Engineer: How does a binder grip a patch where exposed methionine and isoleucine sit among charged side chains and open loop backbone? That is the problem posed by this bacterial TfoX C-terminal domain-containing protein.

The target is: MSASTIQPFPEREREALLGIDNVGPAMVGFVEMLGIHGMSDLARADAAILRMRINAHLGEPRLNTMGEDALKAMIATARTYLNDQG

The starting 79-residue minibinder is: MTLREAYRRFAAVVDRLERRLDEERRLKVLRALAEVFQRVFEDPEEAEELFEDYKREYGDDFEEAEDAFDAILEVLRSQ

The predicted pose of the binder on its target:
Amino acid sequence: MSASTIQPFPEREREALLGIDNVGPAMVGFVEMLGIHGMSDLARADAAILRMRINAHLGEPRLNTMGEDALKAMIATARTYLNDQG
Amino acid sequence: MTLREAYRRFAAVVDRLERRLDEERRLKVLRALAEVFQRVFEDPEEAEELFEDYKREYGDDFEEAEDAFDAILEVLRSQ
């Protein structure tokens, strides 16, 4: 099995995500834990699926509907980010 | 078995499905699993019925998750 080395988002992308009011370093880290570390992959994700995967990997129902809303905001930000880059 | 252990079993199944299924099928199956996984805390009996409905719709892909889903149910019912 390939190593489960966690890769971080590039700094510019990370800064964009941290600009979201209800998104802090922990939420970014949870997404990175799943192997998502670029706006392209994040933009194609589904918030309900991410919430399920994060909670399952953490071994507890850490994220509730507020957490899912934060994931939706991250996905929307990723889509805007990619669109603005052309 | 603990809830944490049941969740980890479930996570392993979801990871296998994520790797195995093509993009279109993966989205459909994992959305359905996410719905069931969330519903299990609100209404376990309804979640069980929903799981069976999705098993009929998605076949083997959903059946792969059955043991892990049953483990979660067992833990919740023992509380």
């Amino acid at each position: 099995m390939s190593a489960s080395t966690i890769q971080p988002f590039p700094e510019r992308e990370r800064e964009a995500l941290l600009g979201i009011d209800n998104v802090g370093p922990a939420m970014v880290g949870f997404v990175e834990m799943l192997g998502i570390h670029g706006m392209s992959d994040l933009a194609r994700a589904d918030a309900a699926i991410l919430r399920m995967r994060i909670n399952a990997h953490l071994g507890e129902p850490r994220l509730n509907t507020m957490g899912e809303d934060a994931l939706k905001a991250m996905i929307a930000t990723a889509r805007t980010y990619l669109n603005d880059q052309g | 078995m603990t809830l944490r252990e049941a969740y980890r079993r479930f996570a392993a199944v979801v990871d296998r499905l994520e790797r195995r299924l093509d993009e279109e099928r993966r989205l459909k199956v994992l959305r359905a699993l996410a719905e069931v996984f969330q519903r299990v805390f609100e209404d376990p009996e309804e979640a069980e019925e929903l799981f069976e409905d999705y098993k009929r719709e998605y076949g083997d892909d959903f059946e792969e998750a059955e043991d892990a889903f049953d483990a979660i149910l067992e833990v919740l019912r023992s509380q």

Analyst: Every structure and outcome here is computed, and none is measured. The binder's first helix runs along the target from Met52 to Pro61, while its second covers target Asp46, Ala48, Ile49 and Met52 and reaches Pro61.

Engineer: In binder helix 2, Phe37 rests on target Met52 and Ala56, and Phe41 on Pro61. How do you rate Phe37Trp with Phe41Ile: helps, hurts, or neutral?

Analyst: Hurts, by prediction. Neither replacement holds a steady contact, although binder Phe10 now reaches target Ala56. The new shapes probably fit less well.

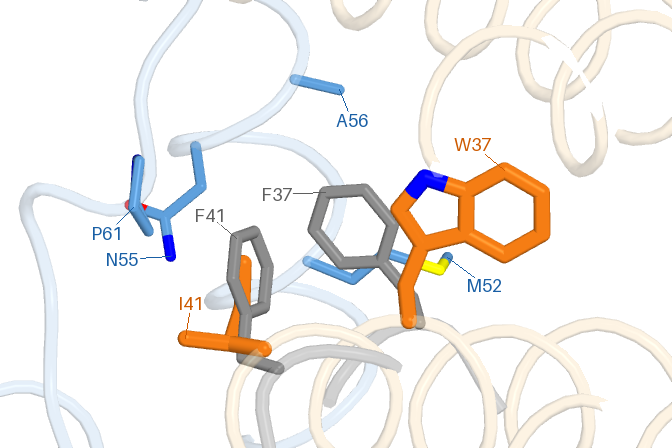
Phe37Trp and Phe41Ile, with old side chains gray, new ones orange, and target Met52, Asn55, Ala56 and Pro61 blue. Dashes in these pictures mark polar contacts in a single prediction; the text counts only contacts that most of the models share.

Engineer: In helix 1, Arg4 hydrogen-bonds to the target's Leu58 backbone and touches Gly59, Glu18 lies against Arg53, and Arg19 grazes Met1. What happens to binding with Arg4Glu, Glu18Lys and Arg19Glu?

Analyst: Predicted binding deteriorates sharply, and the binder has no reliable placement. Glutamate cannot donate that hydrogen bond, and lysine may repel target Arg53, but the charge reversals cannot be judged separately.

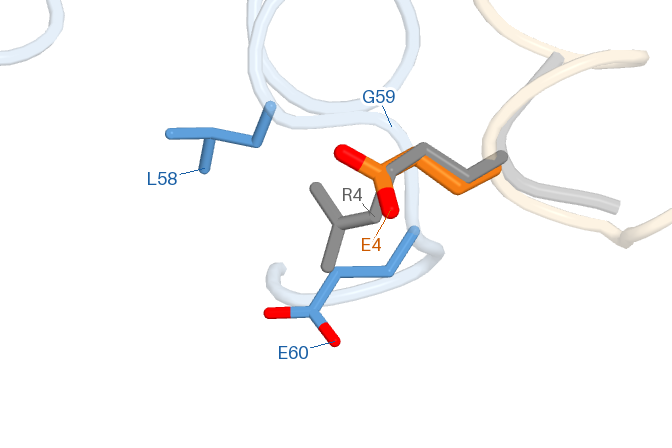
Arg4Glu beside target Leu58, Gly59 and Glu60.

Engineer: Binder Leu3 brushes target Gly59 and Pro61, while Tyr7 spreads over Asn55, Ala56 and Gly59 through Pro61. Can you tell me whether Leu3Ile with Tyr7His improves or worsens binding?

Analyst: Neither; the prediction looks neutral, so the start remains the running best. Ile3 has no lasting contact, and His7 keeps only target Ala56 and Gly59. Tyrosine's broad footprint may be worth little.

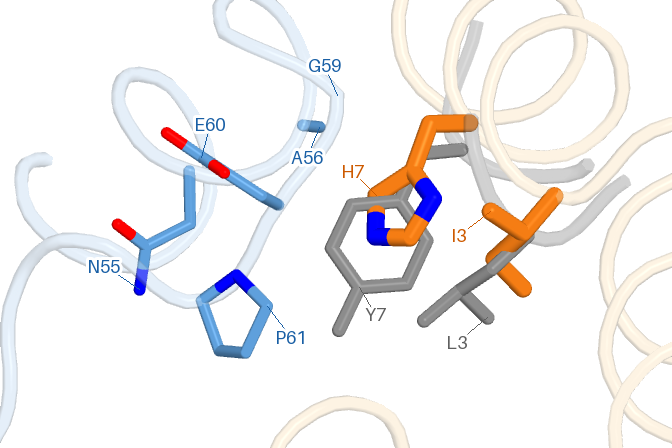
Tyr7His and Leu3Ile near target Ala56, Gly59 and Pro61.

Engineer: Binder Tyr7 covers that loop, Ala34 meets target Ala48 and Met52, and Glu49 in helix 3 has no steady partner. Is complex formation favoured or disfavoured by Tyr7Arg, Ala34Thr and Glu49Arg?

Analyst: Favoured in the model, and this becomes the running best. Arg7 lies against target Gly59 and Glu60, Thr34 keeps alanine's partners, and Arg49 stays unengaged. Binder Arg31 loses its packing against target Asp46. Arginine may suit the acidic loop and threonine may fill more space, though neither is isolated.

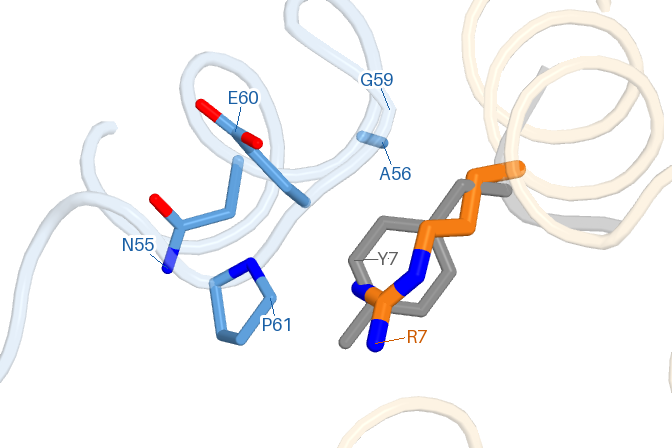
Tyr7Arg beside target Gly59, Glu60 and Pro61.

Engineer: Now binder Arg7 touches target Gly59 and Glu60, Val14 touches Met52 and Arg53, and Thr2, ahead of helix 1, is free. Do Thr2Ser, Arg7Tyr and Val14Ile help, hurt, or make no difference?

Analyst: They are predicted to hurt badly. Tyr7 regains its footprint, Ile14 keeps valine's partners, and Ser2 stays free. Target Arg53 switches its salt bridge from binder Asp15 to Glu18, while binder Arg8 loses the His57 backbone and Leu27 loses Asp46. The new side chains may shift how the helices sit.

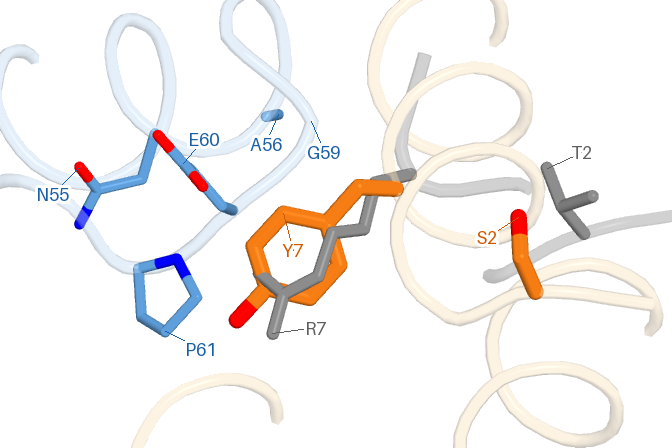
Arg7Tyr and Thr2Ser with target Asn55, Ala56 and Glu60.

Engineer: Binder Arg4 currently adds a salt bridge with target Glu60 to its Leu58 and Gly59 contacts, and Leu30 in helix 2 leans on Ile49. What happens with Arg4Ser and Leu30Thr?

Analyst: Binding is expected to deteriorate greatly, with no trustworthy arrangement of the pair. Serine is probably too short to reach the loop, and threonine offers target Ile49 less nonpolar surface.

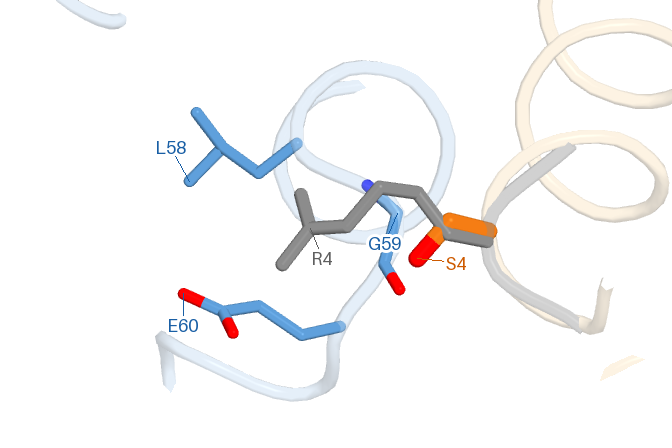
Arg4Ser, laid onto the earlier design's pose, near target Leu58, Gly59 and Glu60.

Engineer: Binder Arg7 sits at the target loop, Thr34 on Ala48 and Met52, and Arg20 in helix 1 has no stable contact. Do Arg7Tyr, Arg20Lys and Thr34Ala improve or worsen binding?

Analyst: They worsen predicted binding greatly. Tyr7 and Ala34 resume their original contacts, and Lys20 stays clear. Binder Arg31 and Gln38 gain packing on target Asp46 and Arg51, but Arg4 loses its salt bridge and Arg8 its backbone hydrogen bond. Binder Arg49 remains, so it seems unlikely to explain the earlier gain alone.

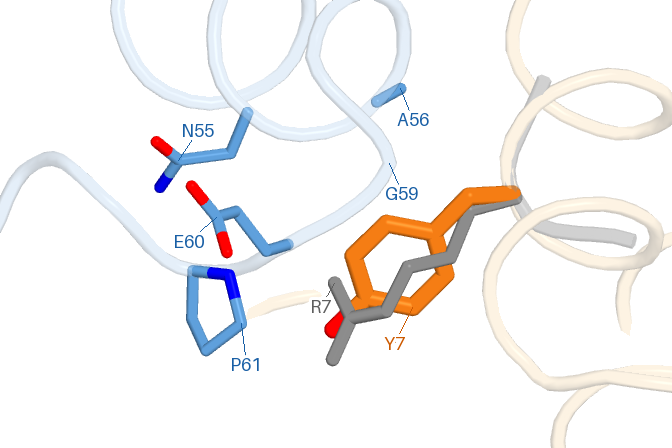
Arg7Tyr against target Asn55, Ala56 and Gly59 through Pro61.

Engineer: Binder Phe10 in helix 1 skims target Met52, and Leu27 in helix 2 touches Asp46. Is the complex favoured or disfavoured by Phe10Tyr with Leu27Met?

Analyst: Strongly disfavoured in the prediction, which finds no dependable docking. Those modest contacts do not explain so large a loss.

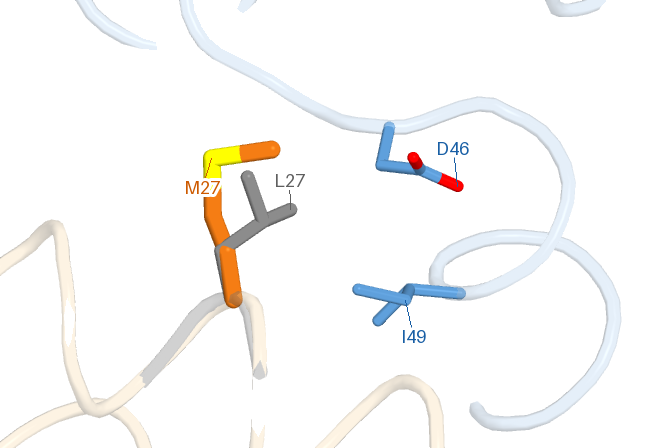
Leu27Met, overlaid on the earlier design's pose, beside target Asp46 and Ile49.

Engineer: Binder Arg4 and Arg7 both engage target Gly59 and Glu60. How do you rate Arg4Trp with Arg7Tyr?

Analyst: It hurts modelled binding severely. Trp4 keeps the hydrogen bond to the target's Leu58 backbone and the Gly59 contact, and Tyr7 spreads out again, but the Glu60 salt bridge is gone. Aromatic coverage seems a poor substitute for arginine here.

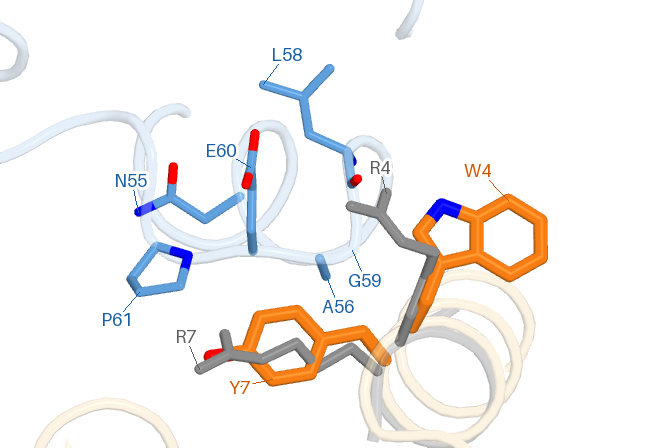
Arg7Tyr and Arg4Trp along target Leu58 through Pro61.

Engineer: In helix 1, Asp15 forms a salt bridge with target Arg53 and a hydrogen bond to His57, while Glu18 flanks Arg53. What happens when the binder carries Asp15Ile and Glu18Phe?

Analyst: Computed binding deteriorates steeply, and the binder's position becomes uncertain. Nonpolar side chains would leave target Arg53 and His57 without their polar partner, a likely cause.

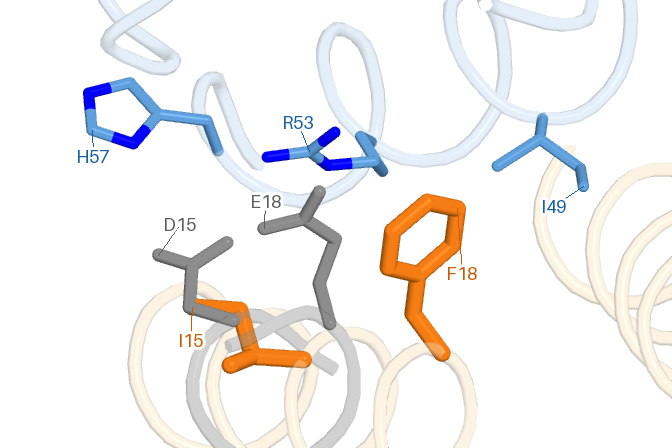
Asp15Ile and Glu18Phe with target Ile49, Arg53 and His57.

Engineer: In helix 2, Gln38 just brushes target Arg51, and Phe41 no longer has a consistent contact. Can you tell me whether Gln38Asp with Phe41Gln improves or worsens binding?

Analyst: Improves it, by prediction, and both mutations join the running best. Asp38 only grazes target Met52, and Gln41 stays unengaged. Elsewhere, binder Arg7 gains a hydrogen bond to the target's Gly59 backbone and Phe37 reaches Asn55, while Arg4 loses its Glu60 bridge. The benefit may be indirect, through a slight reseating of the binder.

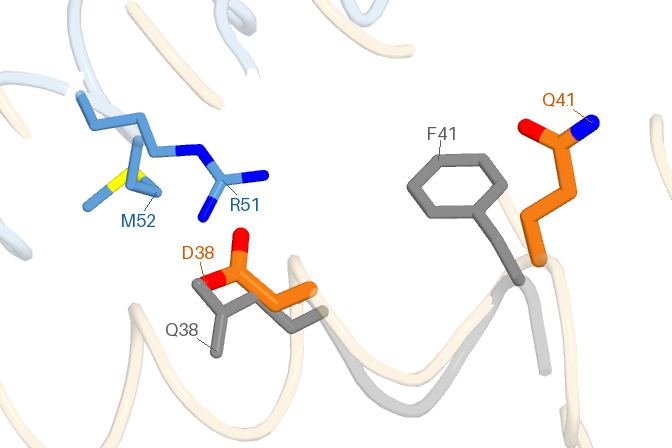
Gln38Asp and Phe41Gln near target Arg51 and Met52.

Engineer: So binder Arg7 bonds to target Gly59, Leu27 touches Asp46, and Asp38 grazes Met52. Is complex formation favoured or disfavoured by Arg7Lys, Leu27Asn and Asp38Glu?

Analyst: Heavily disfavoured in the model. Lys7 touches target Gly59 without the hydrogen bond, and Asn27 and Glu38 merely skim Ile49 and Arg51. Binder Phe37 loses target Asn55, though Asp15 adds packing on His57. Lysine keeps the charge, so arginine's hydrogen-bonding geometry may be part of what is missing.

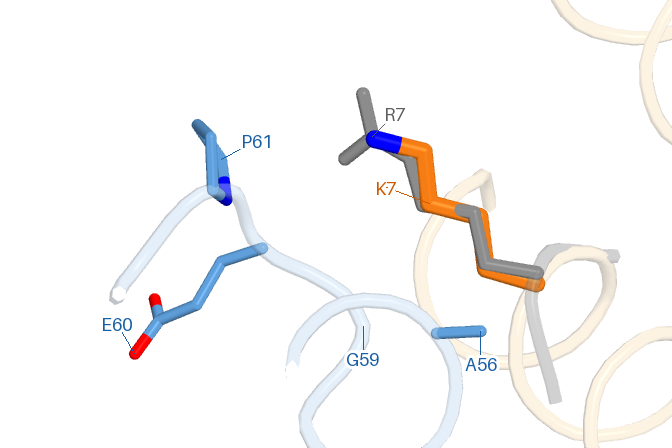
Arg7Lys beside target Ala56, Gly59, Glu60 and Pro61.

Engineer: Binder Ala11 in helix 1 nestles against target Ala56 and His57, and Phe37 covers Met52, Asn55 and Ala56. Rate Ala11Asn with Phe37Asn: helps, hurts, or neutral?

Analyst: Hurts greatly in the prediction, with no convincing bound arrangement. Asparagine may crowd position 11 while being too small and polar to replace the ring at 37.

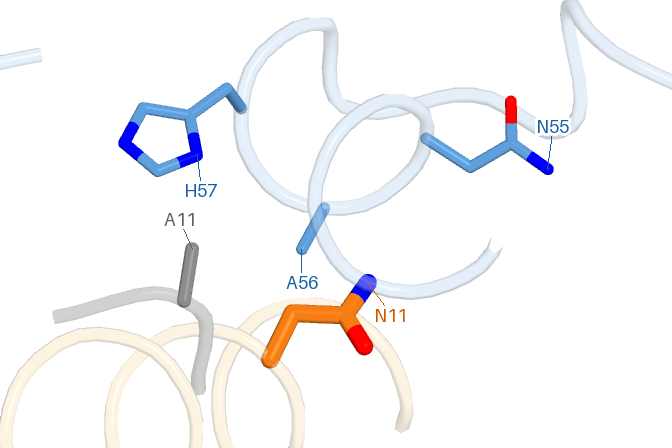
Ala11Asn facing target Asn55, Ala56 and His57.

Engineer: Binder Glu18 lies against target Arg53, and Leu27 against Asp46. What happens to binding with Glu18Asp and Leu27Gln?

Analyst: It is expected to stay level, so the running best stands. Asp18 adds a salt bridge to target Arg53, and Gln27 hydrogen-bonds to Asp46. Such bonds may only repay the cost of displacing water.

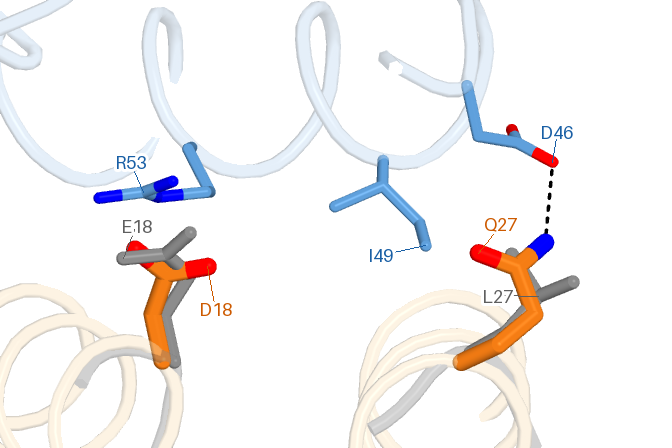
Leu27Gln and Glu18Asp with target Asp46, Ile49 and Arg53.

Engineer: Binder Arg4 now touches only target Gly59, Asp15 holds Arg53 and His57, and Thr34 meets Ala48 and Met52. Do Arg4Asn, Asp15Asn and Thr34Asp improve or worsen binding?

Analyst: They worsen modelled binding drastically, leaving the placement unresolved. Asn15 lacks the charge for a salt bridge, and Asp34 would press a charge onto nonpolar surface. Either could contribute, as could shortening residue 4.

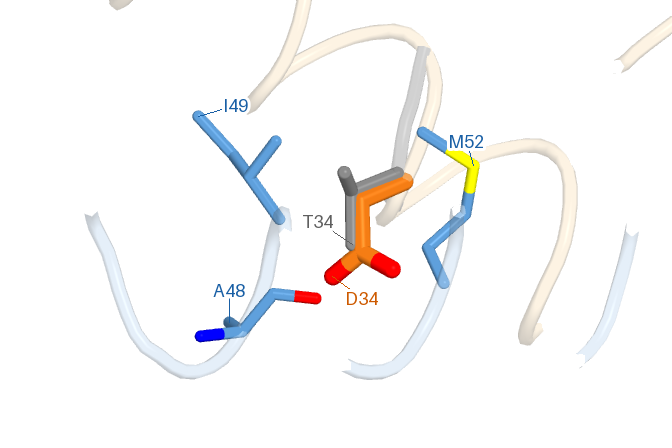
Thr34Asp, placed on the earlier design's pose, near target Ala48, Ile49 and Met52.

Engineer: With binder Arg7 bonded to target Gly59 and Leu27 on Asp46, is the complex favoured or disfavoured by Arg7Lys and Leu27Asp?

Analyst: Disfavoured, as computed. Lys7 again touches target Gly59 without bonding, binder Phe37 again loses Asn55, and Asp27 only brushes Ile49. The repetition suggests arginine matters, although repulsion between binder Asp27 and target Asp46 is also plausible.

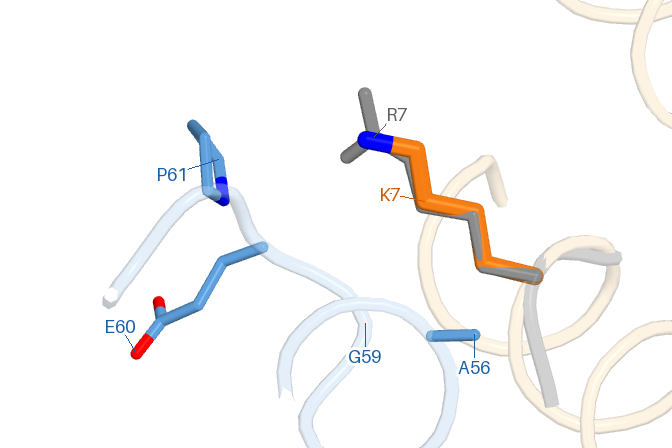
Arg7Lys with target Ala56 and Gly59 through Pro61.

Engineer: Binder Asp15 still links target Arg53 and His57, with Glu18 alongside Arg53. How do you rate Asp15Ser with Glu18Ala?

Analyst: It hurts predicted binding severely, and no credible complex emerges. Small replacements fare poorly just as bulky ones do, which points to loss of the acids more than crowding.

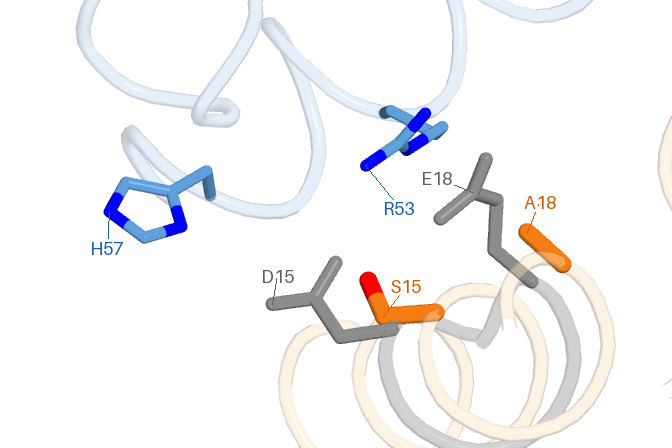
Asp15Ser and Glu18Ala opposite target Arg53 and His57.

Engineer: Which design is best overall?

Analyst: The one carrying Tyr7Arg, Ala34Thr, Gln38Asp, Phe41Gln and Glu49Arg. It is predicted to bind far better than the start, with a confidently modelled interface.

Its sequence is: MTLREARRRFAAVVDRLERRLDEERRLKVLRALTEVFDRVQEDPEEAERLFEDYKREYGDDFEEAEDAFDAILEVLRSQ

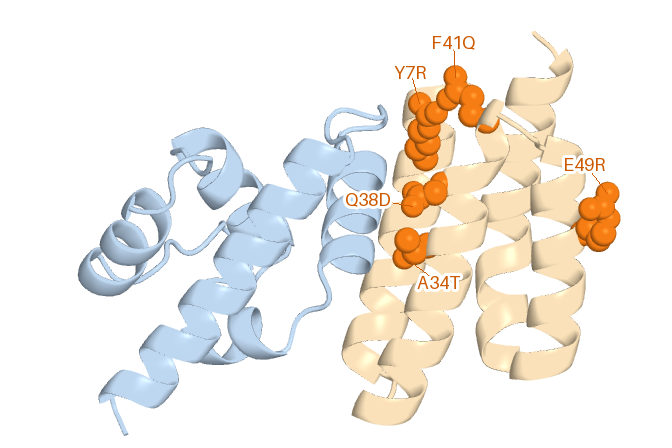
The final complex, with the target pale blue, the binder pale orange, and side chains that differ from the start as orange spheres.

Engineer: What does this target want from a binder?

Analyst: The predictions favour arginines at binder positions 4, 7 and 8, facing target His57 through Gly59, with the latter two hydrogen-bonding to backbone. They favour aspartate at 15 for target Arg53 and His57, either acid at 18, and arginine at 31 opposite Asp46. Binder Ala11, Val14, Leu30, Thr34 and Phe37 supply close, largely nonpolar packing over target Ala48, Ile49, Met52 and Ala56, while positions 38 and 41 can be polar.

They discourage tyrosine or lysine in place of Arg7, removing the acids facing target Arg53, and putting asparagine or aspartate into the central packing. Because the mutations come in groups, each single-position preference remains an inference.